The starting design is a 90-residue minibinder that sits against the phosphohistidine phosphatase SixA from Acidobacteriota, mainly through its third helix. All structures and binding effects described here are computed predictions, not experimental measurements.

Target sequence: MEIYLLRHGIAEDKAPSGRDADRRLTEEGREKLRRVLKRAHAAGVRPSLILSSPLTRAVETAEIAAKELGYEDSIVRVDCLLPDASPPGIWAELRAHRKEESILMAGHEPLFSATVAWMLGSTHGMVEFKKAGLVRIDFETLGSEPRGVLQWMLTPKLA

Starting design: HRETIQERVAREEAESFREFLEKNGVSPAYFDLYLEELAEFEAENPETFAPYEVPDDPDDEDEDTDYLRYLLNKFTDDFILEYIGIDLNQ

Modelled complex:
């Protein structure tokens, strides 16, 4: 199974509502996301399922990913992608979708750096996610413990 | 002396909470309790609130305040629910 972790793009500092959950992507954030995702599409990225954190900036990121990657199904919102959630929670969600061929998740730091480290079995190494950063990890099986292989990481600067 | 990014974001959130109290006719005494509880919360999350690390990637012009803002808003919503009894996550 191919797993993609996509950190949301640059968001405004304050939503009109004053609530963090409602903060939207900036135009710069949207453009950087499109650039990364066009590069990923050219590389053959074709998710069969898109999951998102329920926060607006993540949902908007997932919507841009759906458009750029030719994904036509619903985006599934899950609380296990919230910024302060845990890597085992993400793993349980992925195993619930084990029939999918490739899953893209839109989410946040610090969760995604912790999740990559946990999926690779790292105790000391970390992967730093930039905003609009995209990581691919491949799994042979979705067993009780993750045994992932990091394939690549893409940032707006590299795209 | 200039305000740090962490100090500015926390002050903005506290100002929003004060406005919430005024709008809902809630006692201003809750603002003092909020500030005491906020100080404890900040002390419990030193990696987020200590002014020791700012993203220094020259290609990333944004201050990375996303997690700081998320945690502060969650703290404020939890405070409002626990002490005032209003659930803002409907």

On binder helix 3, Asp66 forms salt bridges with target Arg7, Arg23 and Lys131, while Tyr67 and Tyr70 lie against target Pro83 and Asp84. Binder Arg69, Lys74 and Asp77 pair with target Asp13, Asp84 and Arg19, respectively, and Asn73 hydrogen-bonds to the backbone of target Asp20. In the preceding binder loop, Asp59 pairs with target Lys157 and Asp64 with target Arg7. Each candidate is made from the template, the best design so far.

## Candidate 1

Thr65Lys/Lys74Gly is a probable large impairment. In the template, binder Thr65 only grazes target Asp13, whereas Lys74 forms a salt bridge with target Asp84. The candidate cannot be placed reliably on the target. Glycine removes the charge and may loosen helix 3, though its effect cannot be separated from that of Thr65Lys.

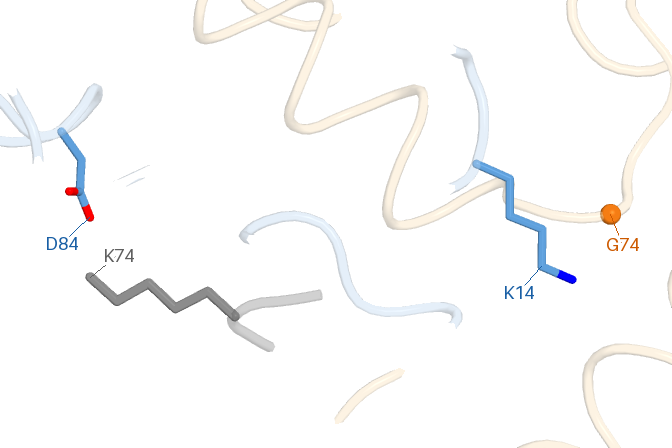
Lys74Gly is laid onto the template's pose near target Lys14 and Asp84, with the old side chain gray, the new one orange and target residues blue. In every panel, a dashed line is a polar contact in that particular model; a bond that most other predictions lack is treated as absent in the text.

## Candidate 2

Following Pro28Glu/Asn73Asp, predicted binding is essentially unaltered, and the template stays. Binder position 28, in helix 2, has no lasting target contact with either residue. Asp73, similar in shape to asparagine, keeps both the packing and the backbone hydrogen bond with target Asp20. Binder Arg69 stops packing against target Arg23, at no evident net cost.

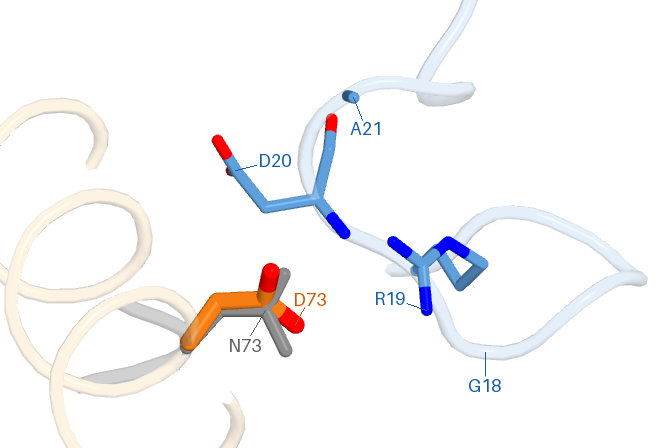
Asn73Asp is shown with target Gly18, Arg19, Asp20 and Ala21.

## Candidate 3

Arg69Met/Lys74Asp is likely a setback. Methionine still rests against target Arg23 and removes a close pairing of positive charges, but it gives up the salt bridge, backbone hydrogen bond and packing with target Asp13. At binder position 74, attraction to target Asp84 becomes an encounter between two acids. Either change could account for the decline.

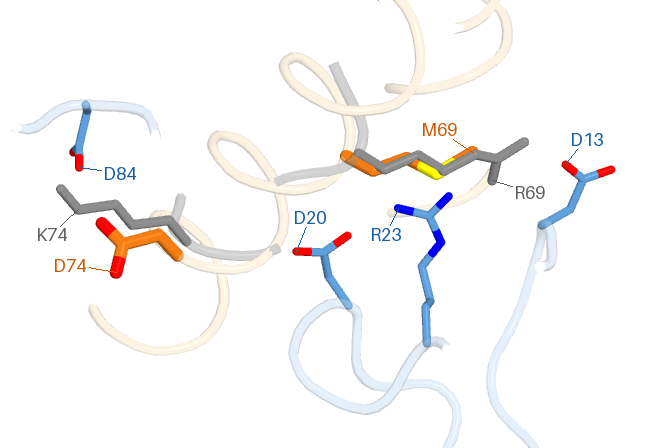
Arg69Met/Lys74Asp is shown with target Asp13, Asp20, Arg23 and Asp84.

## Candidate 4

With Tyr67Pro, the modelled interface is likely worse than the template's. The tyrosine spreads across target Pro83, Asp84 and Pro110, while proline touches only target Glu109. Losing the broad aromatic surface plausibly matters, and proline, which lacks a backbone amide hydrogen, may also disturb helix 3.

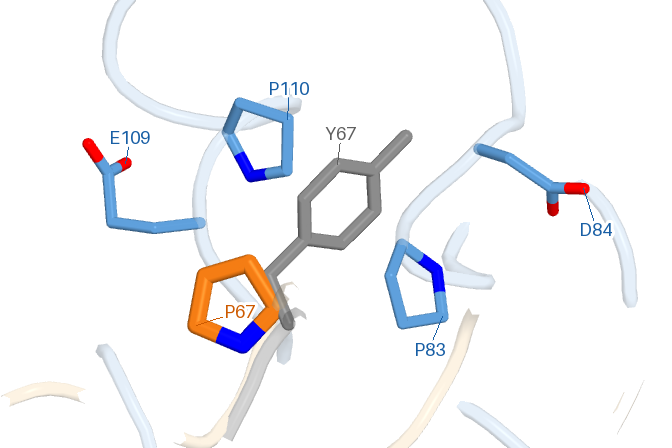
Tyr67Pro appears beside target Pro83, Asp84, Glu109 and Pro110.

## Candidate 5

Versus the template, the Asp66Thr variant is predicted to be much the weaker binder. The aspartate engages target Arg7, Arg23 and Lys131 together and lies against target His8. With threonine, no dependable binding arrangement emerges. A neutral hydroxyl presumably cannot stand in for a carboxylate amid so much positive charge.

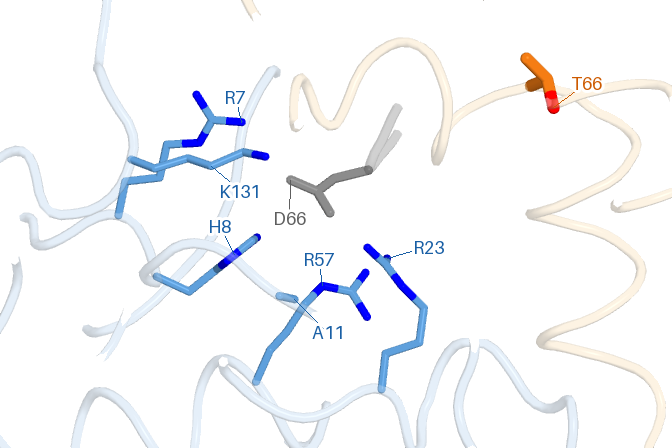
Asp66Thr is overlaid on the template's pose among target Arg7, His8, Arg23, Arg57 and Lys131.

## Candidate 6

Bearing Leu88Ala, the binder is expected to bind with about unchanged strength, and the mutation is not kept. Both side chains merely brush target Arg19 from the binder's final loop, so there is little packing to lose. The salt bridge from binder Asp77 to that arginine also disappears, suggesting that it contributes little in this form.

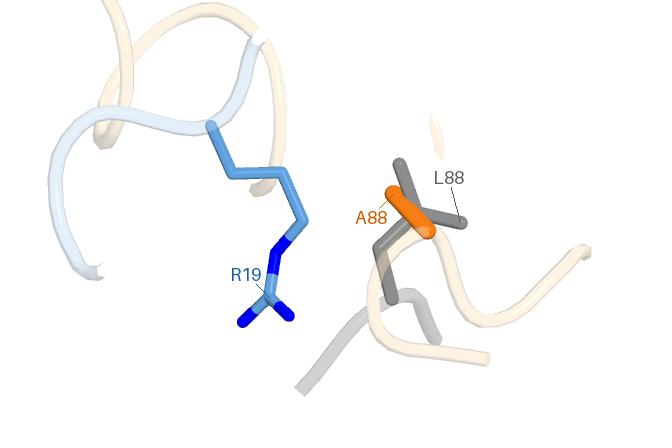
Leu88Ala is shown with target Arg19.

## Candidate 7

Asp77Glu is a probable improvement, and it enters the template. Both acids form a salt bridge with target Arg19, and the only contact difference is that binder Arg69 no longer packs against target Arg23. Glutamate's extra methylene may let the charges meet with less strain, and it generally suits a helix better than aspartate. The contacts alone do not establish either explanation.

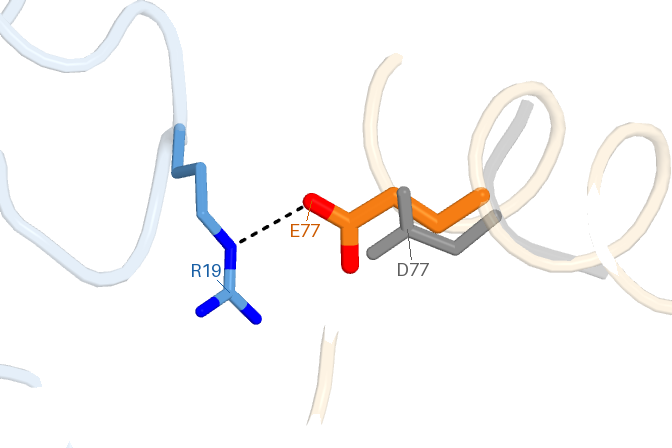
Asp77Glu appears beside target Arg19.

## Candidate 8

Following Asp66Leu, predicted binding is sharply reduced. Leucine cannot reproduce the salt bridges to target Arg7, Arg23 and Lys131, and the candidate finds no convincing position on the target. A hydrophobic replacement fares badly just as polar threonine does, which points to the missing negative charge as the shared cause.

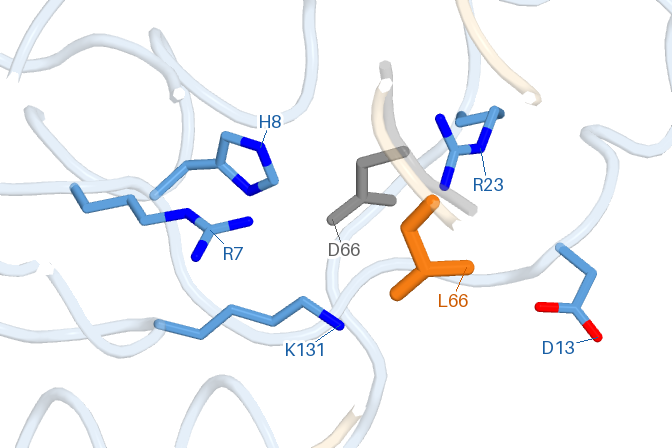
Asp66Leu is shown with target Arg7, His8, Asp13, Arg23 and Lys131.

## Candidate 9

Asp57Ala/Asn73His is likely a major setback. In the binder loop, Asp57 pairs with target Lys130 while lying near the like-charged target Glu128; alanine engages neither. His73 still touches target Asp20 but loses the hydrogen bond to its backbone and the packing against target Arg19.

That arginine also loses its salt bridge with binder Glu77 and its hydrogen bonds with binder Asn89 and the Leu88 backbone. The bulkier ring may unsettle this whole group, although Asp57Ala could share the responsibility.

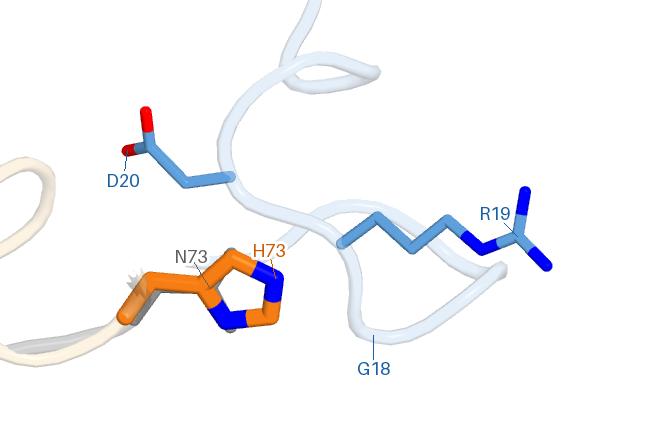
Asn73His appears with target Gly18, Arg19 and Asp20.

## Candidate 10

With Asp60Trp/Asp66Ala, the modelled interface is likely far worse than the template's. Binder Asp60 has only a glancing contact with target Lys130, whereas Asp66 holds target Arg7, Arg23 and Lys131. The candidate's placement is too uncertain to assign new contacts. Given the single mutations at position 66, losing that acid is probably enough to explain the result, leaving the tryptophan's effect unknown.

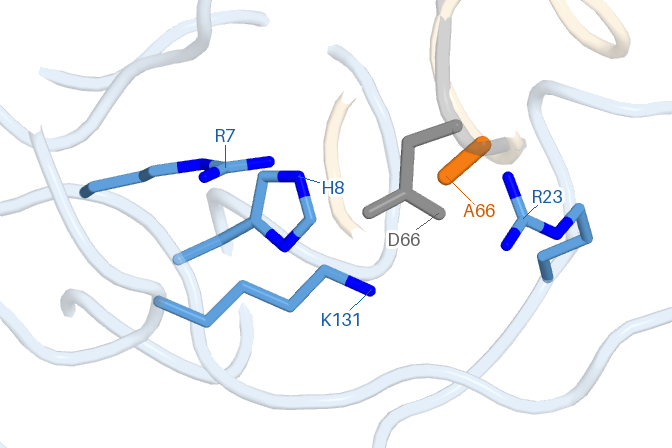
Asp66Ala is laid onto the template's pose beside target Arg7, His8, Arg23 and Lys131.

## Candidate 11

Versus the template, the Ser16Thr/Pro55Glu variant is predicted to be the stronger binder, and both mutations carry forward. On binder helix 1, Ser16 hardly reaches target Lys14, but threonine hydrogen-bonds to it and rests against target Gly18. The added methyl may supply packing while orienting the hydroxyl. Binder loop position 55 has no persistent target contact before or after. The contacts point toward threonine, but neither mutation is tested alone.

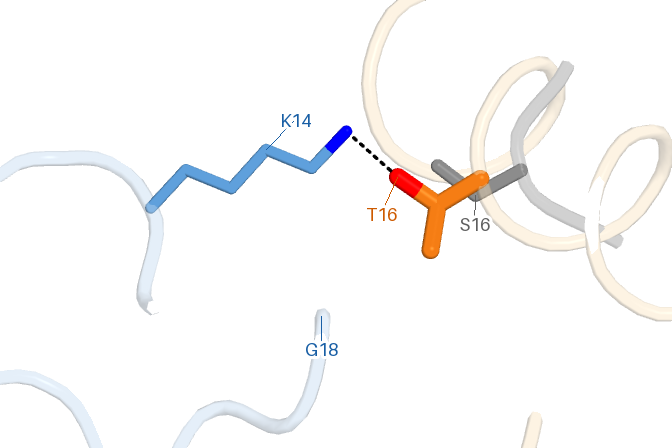
Ser16Thr is shown with target Lys14 and Gly18.

## Candidate 12

Bearing Pro46Ala/Asp56Ser, the binder is expected to bind more strongly, and this candidate becomes the template. Neither position engages the target steadily in either design. Elsewhere, binder Thr16 gains packing against target Lys14 and Asn73 adds a hydrogen bond to the backbone of target Gly18, while binder Asp59 stops packing against target Lys157. The benefit seems indirect, perhaps because removing a proline from helix 2 or a charge from the loop lets the binder settle differently.

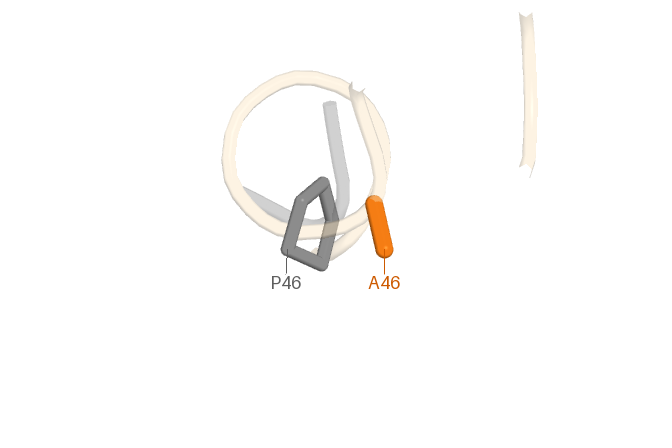
Pro46Ala is shown with no target residue near enough to draw.

## Candidate 13

Tyr67Asn/Tyr70Phe is a probable severe impairment. The smaller Asn67 retains contact with target Pro110 but no longer covers target Pro83 and Asp84. Phe70 preserves the packing against target Leu55, Pro83 and Asp84, yet lacks the hydroxyl that hydrogen-bonds to Asp84. Both mutations take something from the same patch, and their costs cannot be separated.

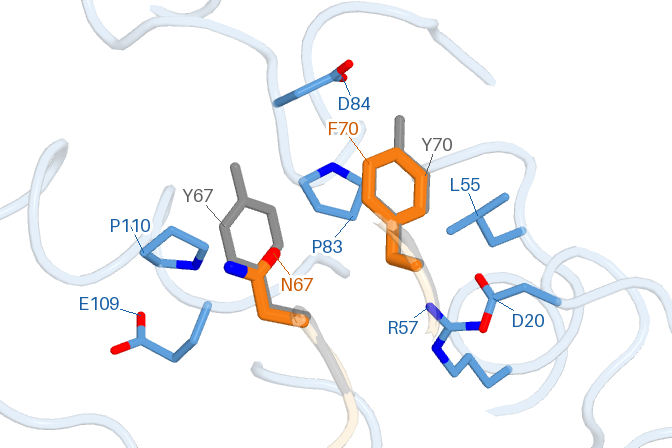
Tyr67Asn/Tyr70Phe appears with target residues including Leu55, Pro83, Asp84 and Pro110.

## Candidate 14

Following Asp64Gly/Asn73Tyr, computed binding is greatly reduced. Glycine removes the binder loop's salt bridge with target Arg7. Tyr73 still lies against target Arg19 and Asp20 but forfeits the hydrogen bonds to the target backbone at Gly18 and Asp20. As with histidine here, binder Glu77 and Asn89 lose their links to target Arg19, suggesting that a ring fits poorly, though either mutation may contribute. Added packing between binder Asp66 and target His8 does not compensate.

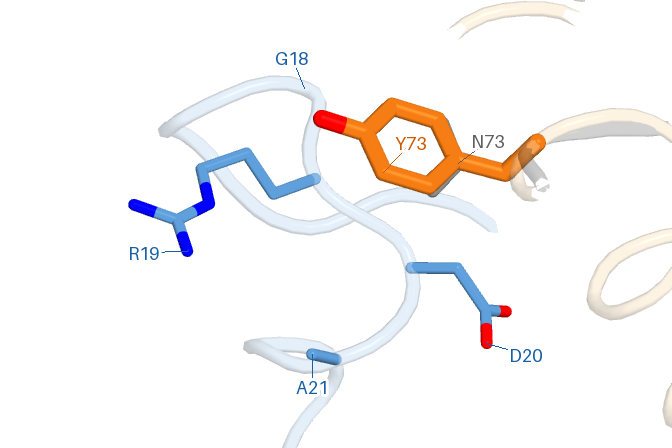
Asn73Tyr is shown with target Gly18, Arg19, Asp20 and Ala21.

## Candidate 15

Ser56Asp/Asn73Asp is likely a setback. Binder position 56 still has no regular target contact. Asp73 keeps its hold on target Asp20 but loses the hydrogen bond to target Gly18 and the packing against target Arg19. Binder Thr16 also ceases to pack against target Lys14.

Asn73Asp appears tolerated in candidate 2, but asparagine has more contacts to lose in the present template. Ser56Asp also undoes half of candidate 12, so either mutation could explain the difference.

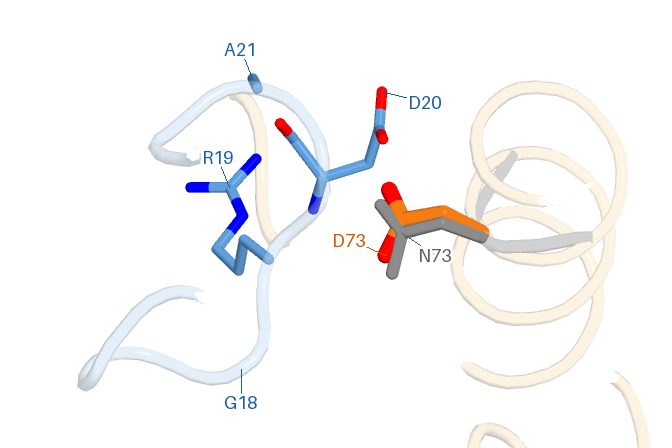
Asn73Asp appears beside target Gly18, Arg19, Asp20 and Ala21.

## Candidate 16

With Lys74Asp/Glu77Pro, the modelled interface is likely much worse than the template's. The original residues form salt bridges with target Asp84 and Arg19, respectively, and the candidate yields no trustworthy complex. Aspartate would face another acid, while proline would remove a charge pair and could distort helix 3.

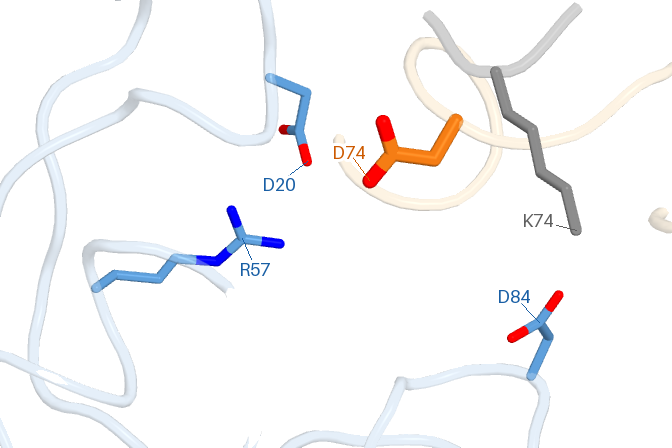
Lys74Asp is shown with target Asp20, Arg57 and Asp84.

## The best design

Candidate 12 is the best overall and is predicted to bind far better than the start, with a confidently modelled interface. It carries Ser16Thr/Pro46Ala/Pro55Glu/Asp56Ser/Asp77Glu.

Final sequence: HRETIQERVAREEAETFREFLEKNGVSPAYFDLYLEELAEFEAENAETFAPYEVESDPDDEDEDTDYLRYLLNKFTEDFILEYIGIDLNQ

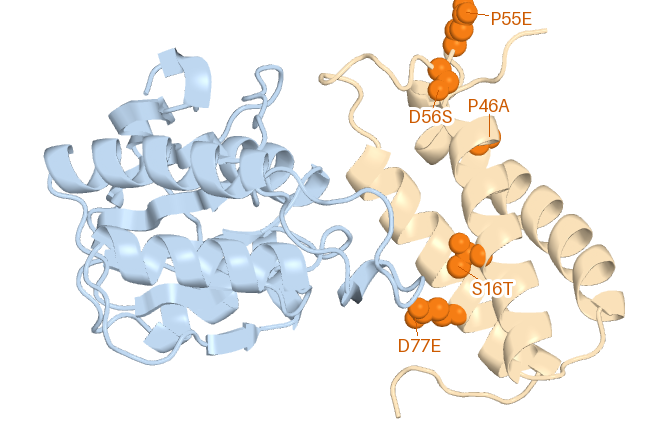
The final complex shows the target in pale blue and the binder in pale orange, with side chains that differ from the start as orange spheres.

## What the predictions favor

The predictions favor a helix 3 whose charges complement the target's. The clearest requirement is Asp66, facing target Arg7, Arg23 and Lys131. Binder Tyr67 and Tyr70 supply aromatic packing around target Pro83, Lys74 supplies a positive partner for target Asp84, and glutamate is preferred to aspartate at binder position 77, opposite target Arg19. Binder Asp64 and Arg69 add charge pairs with target Arg7 and Asp13, and the compact amide of Asn73 suits the target backbone at Gly18 and Asp20. Of these binder positions, only 66, 67 and 77 are tested singly.

Outside that helix, the favored binder has Thr16 against target Lys14 and Gly18, together with Ala46, Glu55 and Ser56, whose individual contributions remain unresolved. The predictions argue against neutral residues at binder position 66, small replacements for Tyr67, rings at 73, an acid at 74, and proline or glycine at the contact positions of helix 3.